Target, large ribosomal subunit protein uL29 from Myxococcia (possibly one domain of it): MIAKELRTKDDKELNVLLAEARSKLFDHKIKNGIHQLVDVSQIRKTRREIARIETILRSREIAKASQAEQE
Binder, the starting nanobody: QVQLVESGGGLVQAGGSLRLSCAASGSISLIVKMGWYRQAPGKQRELVAVIYSSGTTSYADSVEGRSTISSDNAKNTVYLQLSSLKPEDTAVYYCNAQLLRNVRNFQLENYWGQGTQVTVSS

Both chains are numbered sequentially from the first residue shown, so the nanobody numbers don't follow an antibody scheme.

The site is mostly one face of a helix on the target. N15, V16 and A19 offer a fairly nonpolar patch, while E20, R22, S23, K24 and D27 make the neighboring stretch polar and charged. In the starting nanobody, L30, V32 and K33 of CDR1 met this face at V16, A19, E20, S23 and D27. From CDR2, Y52, S53, S54 and T56 gathered around E20, K24 and D27. CDR3 contributed Q98 near S23, L100 on A19, V103 on N15 and F106 on R22.

Everything below, the structures as well as the effects judged from their binding interfaces, was computed rather than measured. Each step made one replacement in the baseline, meaning the best design so far.

Step 1: V103Y

V103 sits in CDR3, where its small nonpolar side chain rested against the target's N15. The replacement brought in a much larger aromatic residue with a hydroxyl group. It is predicted to be tolerated, with no clear change, so the baseline kept V103. Y103 still lay against N15 and picked up no other contact, which may be why the extra size made little difference.

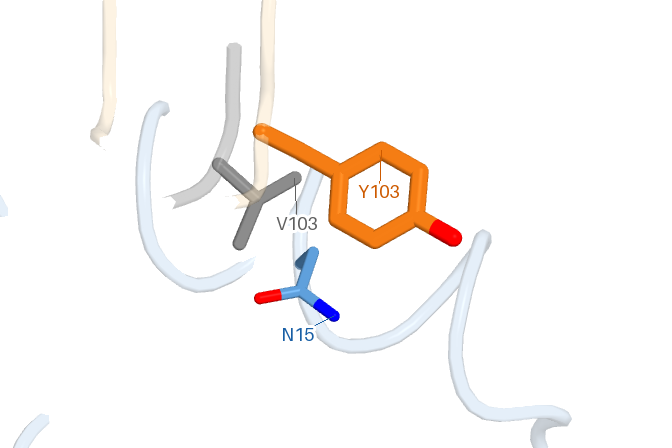
V103Y in close-up, with the old side chain gray, the new one orange and the target's N15 blue. Here and below, any dashes link polar atoms that lie close in one sampled model; the discussion ignores those that don't recur across predictions.

Step 2: V103H

The same CDR3 position was changed again, this time from valine to histidine, a polar ring. V103 was still touching only N15. This replacement, too, is predicted to be tolerated, at about the baseline's level, and V103 stayed. H103 packed against N15 just as valine and tyrosine had. With a single polar neighbor in reach, the position seems relaxed about which side chain fills it.

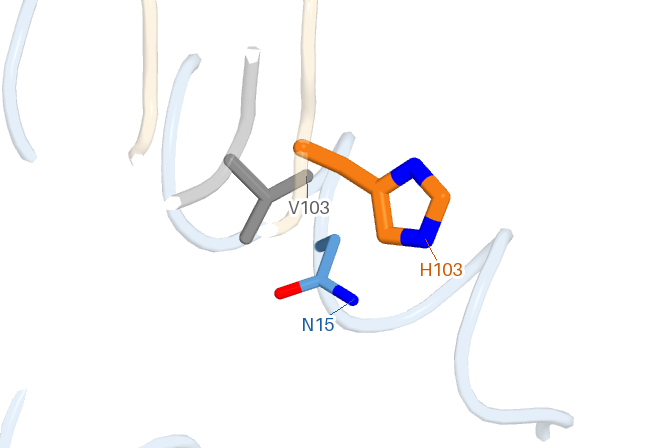
V103H in close-up beside the target's N15.

Step 3: Y52K

Y52, in CDR2, lay across E20 and K24 of the target and hydrogen-bonded to D27. Lysine swaps the aromatic ring for a flexible, positively charged chain. The change is predicted to be damaging, and the baseline kept Y52. The model could not place the K52 variant with confidence, so there are no new contacts to read. A likely reason is the loss of the ring, whose broad surface had covered E20 and K24.

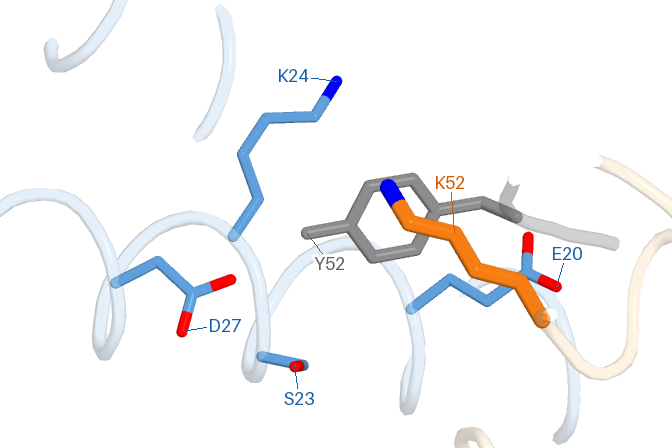
Y52K in close-up, with the target's E20, S23, K24 and D27.

Step 4: I31L

I31 is a CDR1 residue that made only marginal contact with the target's V16. Leucine is its isomer, with the same size and greasiness but a different branching pattern. The replacement is predicted to be advantageous, and L31 was carried forward into the baseline.

L31 itself touched V16 no more than isoleucine had. Elsewhere, the binder's K33 now packed on S23 and the backbone of Y59 hydrogen-bonded to K31, while L100 lost its packing on A19. These shifts don't clearly explain the gain.

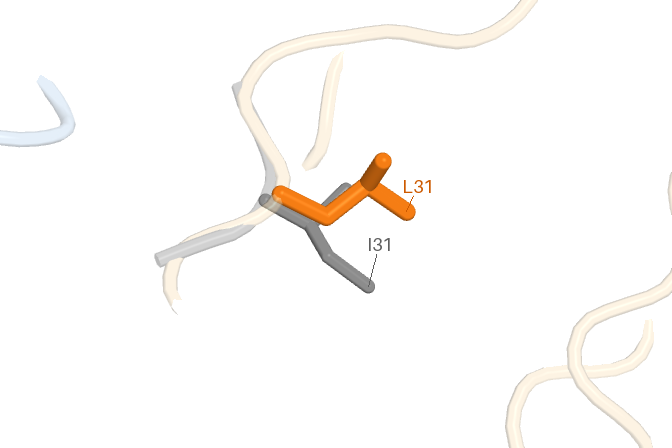
I31L in close-up, where no target residue is close enough to be drawn.

Step 5: L100F

In the updated baseline, L100 of CDR3 packed on N15 and V16 of the target. Phenylalanine is also nonpolar, but bulkier and flat. The replacement is predicted to be strongly damaging, and L100 was retained. No reliable placement came out for the F100 variant, so its contacts can't be described. Since greasiness was preserved, the likelier problem is size: the larger ring may not fit where leucine did.

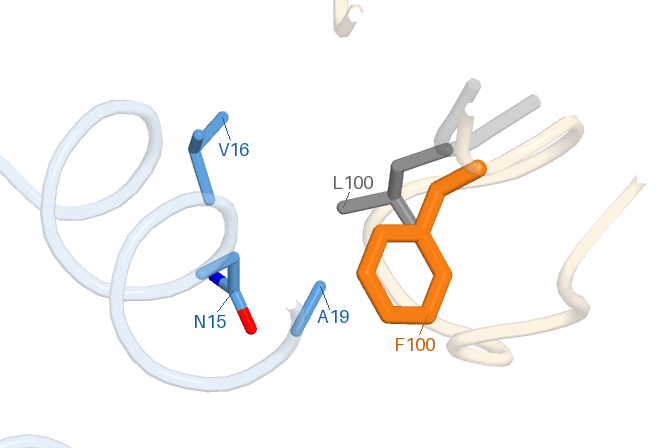
L100F in close-up, the variant laid onto the earlier design's pose, with the target's N15, V16 and A19.

Step 6: S53N

S53, in CDR2, hydrogen-bonded to the target's E20. Asparagine is somewhat larger and still polar and uncharged. This one is predicted to be tolerated, neither helping nor hurting noticeably, and the baseline held on to S53. N53 gave up the hydrogen bond to E20 and leaned on V16 instead. One contact was exchanged for another, which may be why the two came out about even.

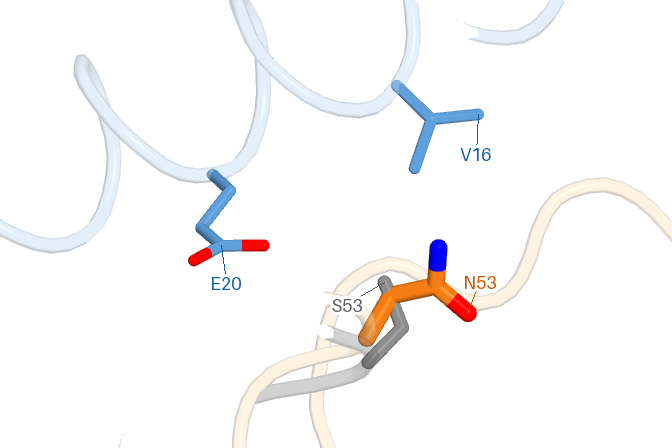
S53N in close-up, with the target's V16 and E20.

Step 7: S53Y

Here the same serine, with its hydrogen bond to E20, gave way to tyrosine, which adds a large aromatic ring and keeps a hydroxyl. The replacement is predicted to be strongly advantageous, and Y53 joined the baseline.

Y53 packed on E13, V16 and L17, hydrogen-bonded to E13, and kept a hydrogen bond to E20 through its own backbone. Nearby, T56 gained a hydrogen bond to K24. The probable reason is reach: the ring covered a stretch of helix that neither serine nor asparagine had covered.

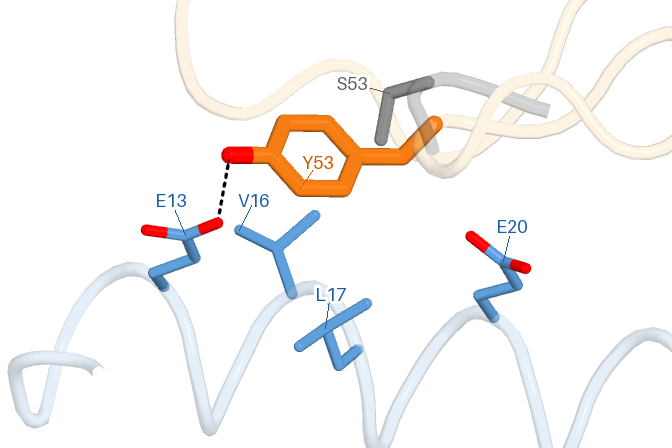
S53Y in close-up, with the target's E13, V16, L17 and E20.

Step 8: L100E

L100 was still packed on N15 and V16. Glutamate replaces its nonpolar side chain with a negatively charged one. The change is predicted to be strongly damaging, so L100 remained. E100 lost both of those contacts and rested on A19 instead. A charge set against nonpolar alanine, with no positive partner among its contacts, is a plausible cause.

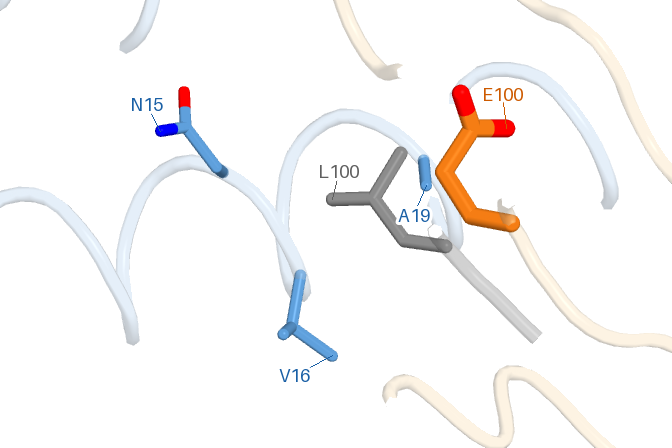
L100E in close-up, with the target's N15, V16 and A19.

Step 9: L108T

L108 lies toward the end of CDR3 and only grazed the target's A19. Threonine is smaller and more polar. The effect is predicted to be neutral, the replacement being tolerated, and L108 stayed in the baseline. T108 made no lasting contact with the target, while L100 regained some packing on A19. Little was at stake here, probably because leucine had contributed so little contact to begin with.

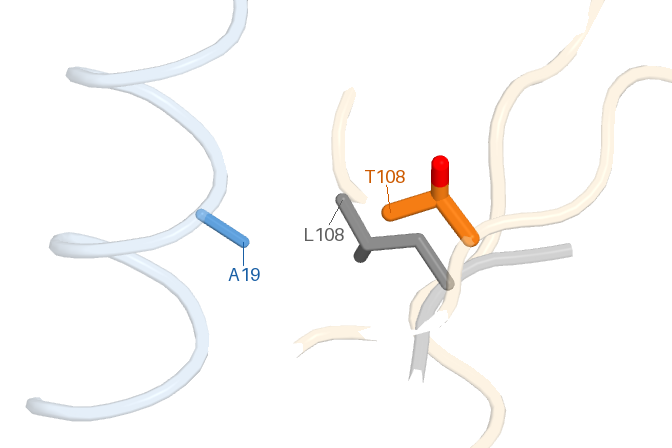
L108T in close-up, with the target's A19.

Step 10: S58L

S58, at the far end of CDR2, hydrogen-bonded to the target's K31, in the loop that follows the helix. Leucine cannot make that bond with its side chain, but it offers much more nonpolar surface. The replacement is predicted to be advantageous, and L58 entered the baseline.

L58 packed on D27, H28 and K31. The binder's L47, a framework residue, also came to pack on D27, I30 and K31. The added nonpolar surface likely outweighed the lost hydrogen bond.

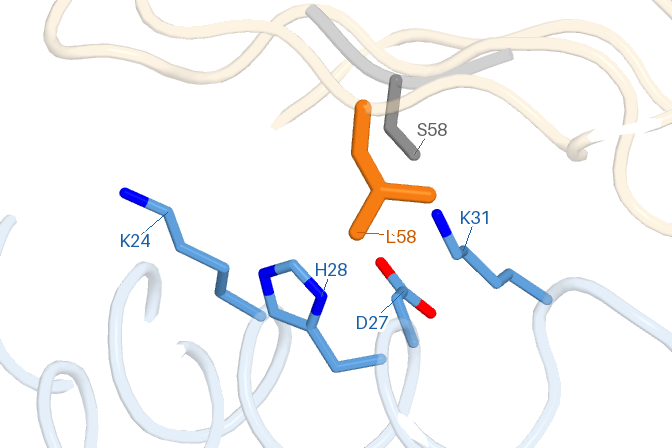
S58L in close-up, with the target's K24, D27, H28 and K31.

Step 11: L58Q

The new leucine, packed on D27, H28 and K31, was next changed to glutamine, which is similar in length but polar. This is predicted to be damaging, and L58 was kept. Q58 hydrogen-bonded to H28 but lost the packing, and L47 lost its contacts with D27, I30 and K31 as well. Because the two side chains are close in size, the nonpolar character of leucine appears to be what counted.

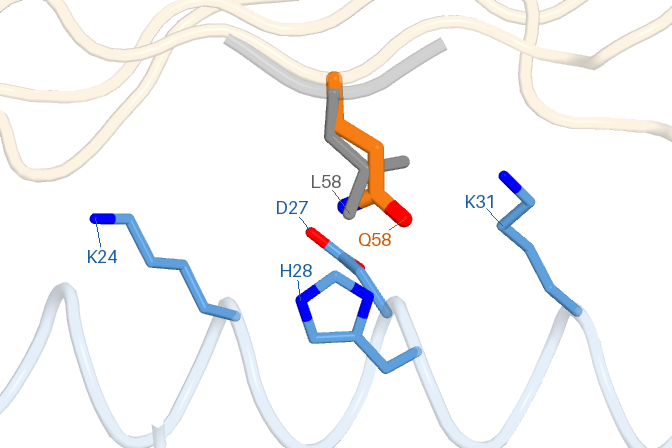
L58Q in close-up, with the target's K24, D27, H28 and K31.

Step 12: L30Y

L30, in CDR1, now packed on K12 and V16 of the target. Tyrosine adds an aromatic ring and a hydroxyl. The swap is predicted to be tolerated, with no real difference from the baseline, where L30 stayed. Y30 kept both packing contacts and added a hydrogen bond to K12. That extra bond did not translate into a predicted gain, and the contacts don't show why.

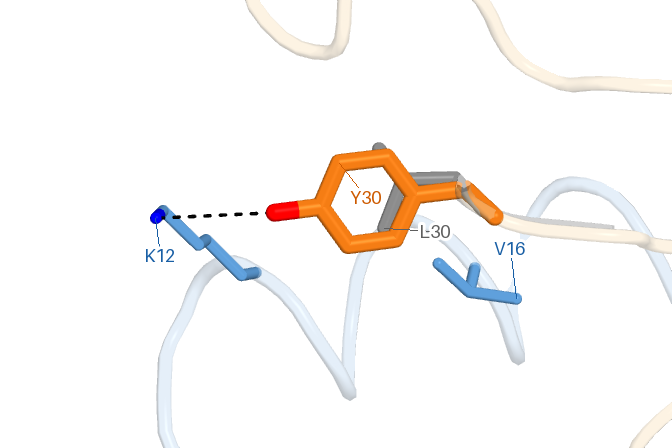
L30Y in close-up, with the target's K12 and V16.

Step 13: L30E

At the same CDR1 position, over K12 and V16, glutamate brought a negative charge in place of a greasy side chain. It is again predicted to be tolerated, level with the baseline, which went on with L30. E30 still packed on both residues and formed a salt bridge with K12. The favorable charge pairing may have roughly made up for putting a charged group beside V16.

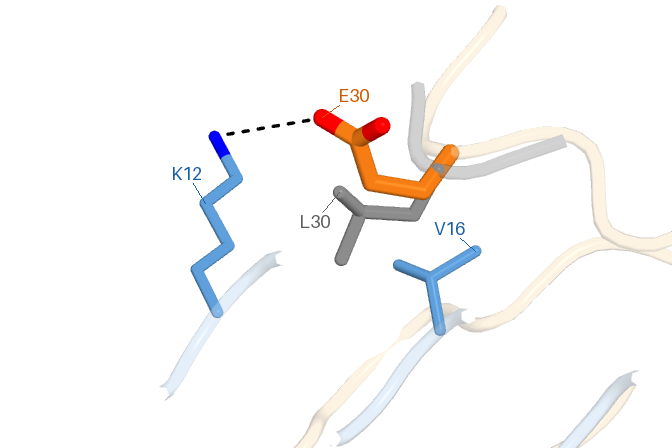
L30E in close-up, with the target's K12 and V16.

Step 14: Y59F

Y59, in CDR2, reached the target through its backbone, which hydrogen-bonded to K31. Phenylalanine differs only in lacking the hydroxyl. The replacement is predicted to be tolerated, with no meaningful shift, and Y59 was left in place. F59 made the same backbone hydrogen bond. The missing hydroxyl had no target contact to lose, which fits the flat result.

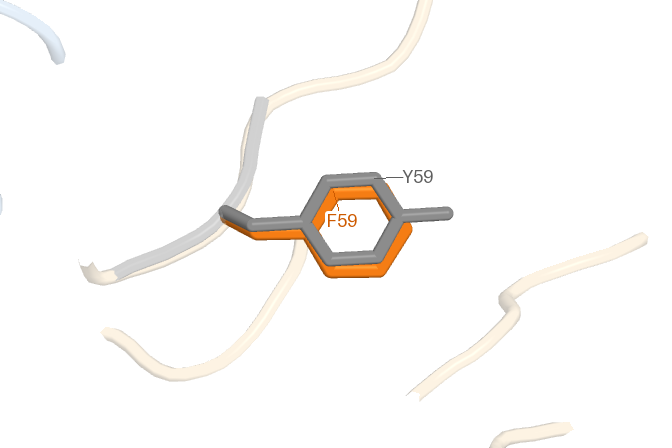
Y59F in close-up, where no target residue is close enough to be drawn.

Step 15: V32Y

V32, in CDR1, packed on A19 and E20 of the target. Tyrosine is far larger and could spread further. The outcome is predicted to be about even, so the replacement counts as tolerated and V32 stayed. Y32 held A19 and E20 and added S23, but K33 lost its packing on S23, and L47 lost I30 and K31. Contacts gained in one place seem to have been offset by losses in others.

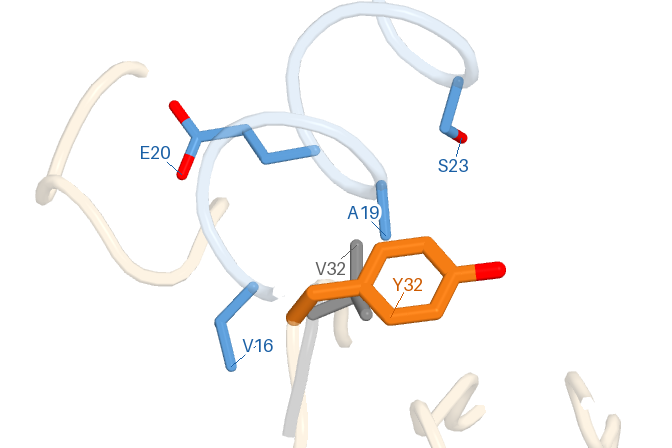
V32Y in close-up, with the target's V16, A19, E20 and S23.

Step 16: T56R

T56, in CDR2, hydrogen-bonded to both E20 and K24. Arginine is long and positively charged. The replacement is predicted to be tolerated, with no clear change, and T56 was kept. R56 formed a salt bridge with the target's E49 but sat close to K24, which carries the same charge. Attraction and repulsion may have largely canceled.

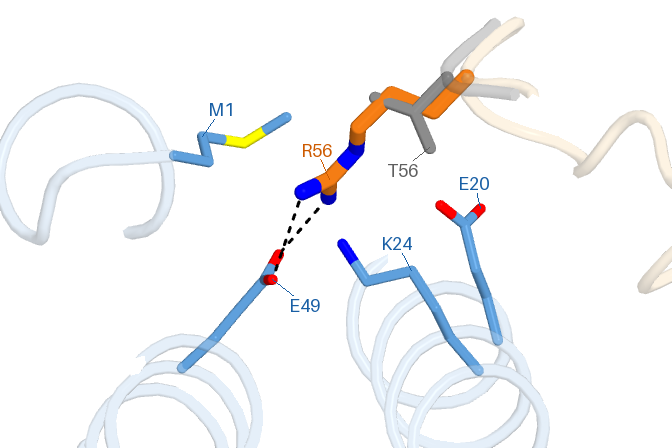
T56R in close-up, with the target's M1, E20, K24 and E49.

Where it ended

The best design overall was the starting nanobody with I31L/S53Y/S58L, predicted to be strongly advantageous over the start, with a confidently modeled interface: QVQLVESGGGLVQAGGSLRLSCAASGSISLLVKMGWYRQAPGKQRELVAVIYYSGTTLYADSVEGRSTISSDNAKNTVYLQLSSLKPEDTAVYYCNAQLLRNVRNFQLENYWGQGTQVTVSS

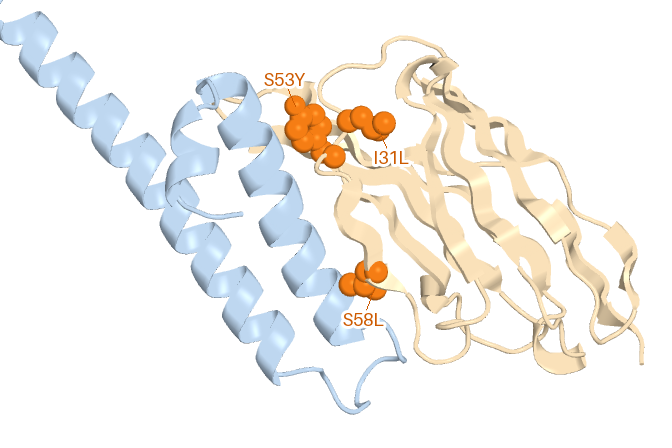
The whole final complex, with the target pale blue, the binder pale orange and the side chains that differ from the start as orange spheres.

What this target wants from a binder

The predictions favor a binder that covers the helix with well-fitted nonpolar and aromatic side chains and uses polar groups where they have a partner. Position 53 is the clearest case. Tyrosine there spans E13, V16 and L17, whereas serine and asparagine did less. Position 58 favors leucine against D27, H28 and K31; both polar residues seen there, serine and glutamine, were predicted to be weaker.

Position 100 calls for a nonpolar side chain of moderate size on N15 and V16, so avoid both extra bulk and negative charge. Position 52 favors tyrosine over E20, K24 and D27, though lysine was the only alternative tried. Leucine at 31 is worth keeping, but its benefit remains unexplained.

Positions 30, 32, 56, 59, 103 and 108 look more forgiving, at least for the replacements tried, and may be useful places to adjust other properties. Several contacts in the final model were never varied: K33 with S23 and D27, S54 with E20, Q98 with S23, F106 with L18, A19 and R22, and D61 with K31 and N32. They look sensible to preserve, but their importance is untested even in the predictions.

A final caution is that a new hydrogen bond or salt bridge was not enough by itself. Those gained at positions 30, 56 and 58 brought no predicted improvement, particularly where packing was lost or a like charge sat nearby.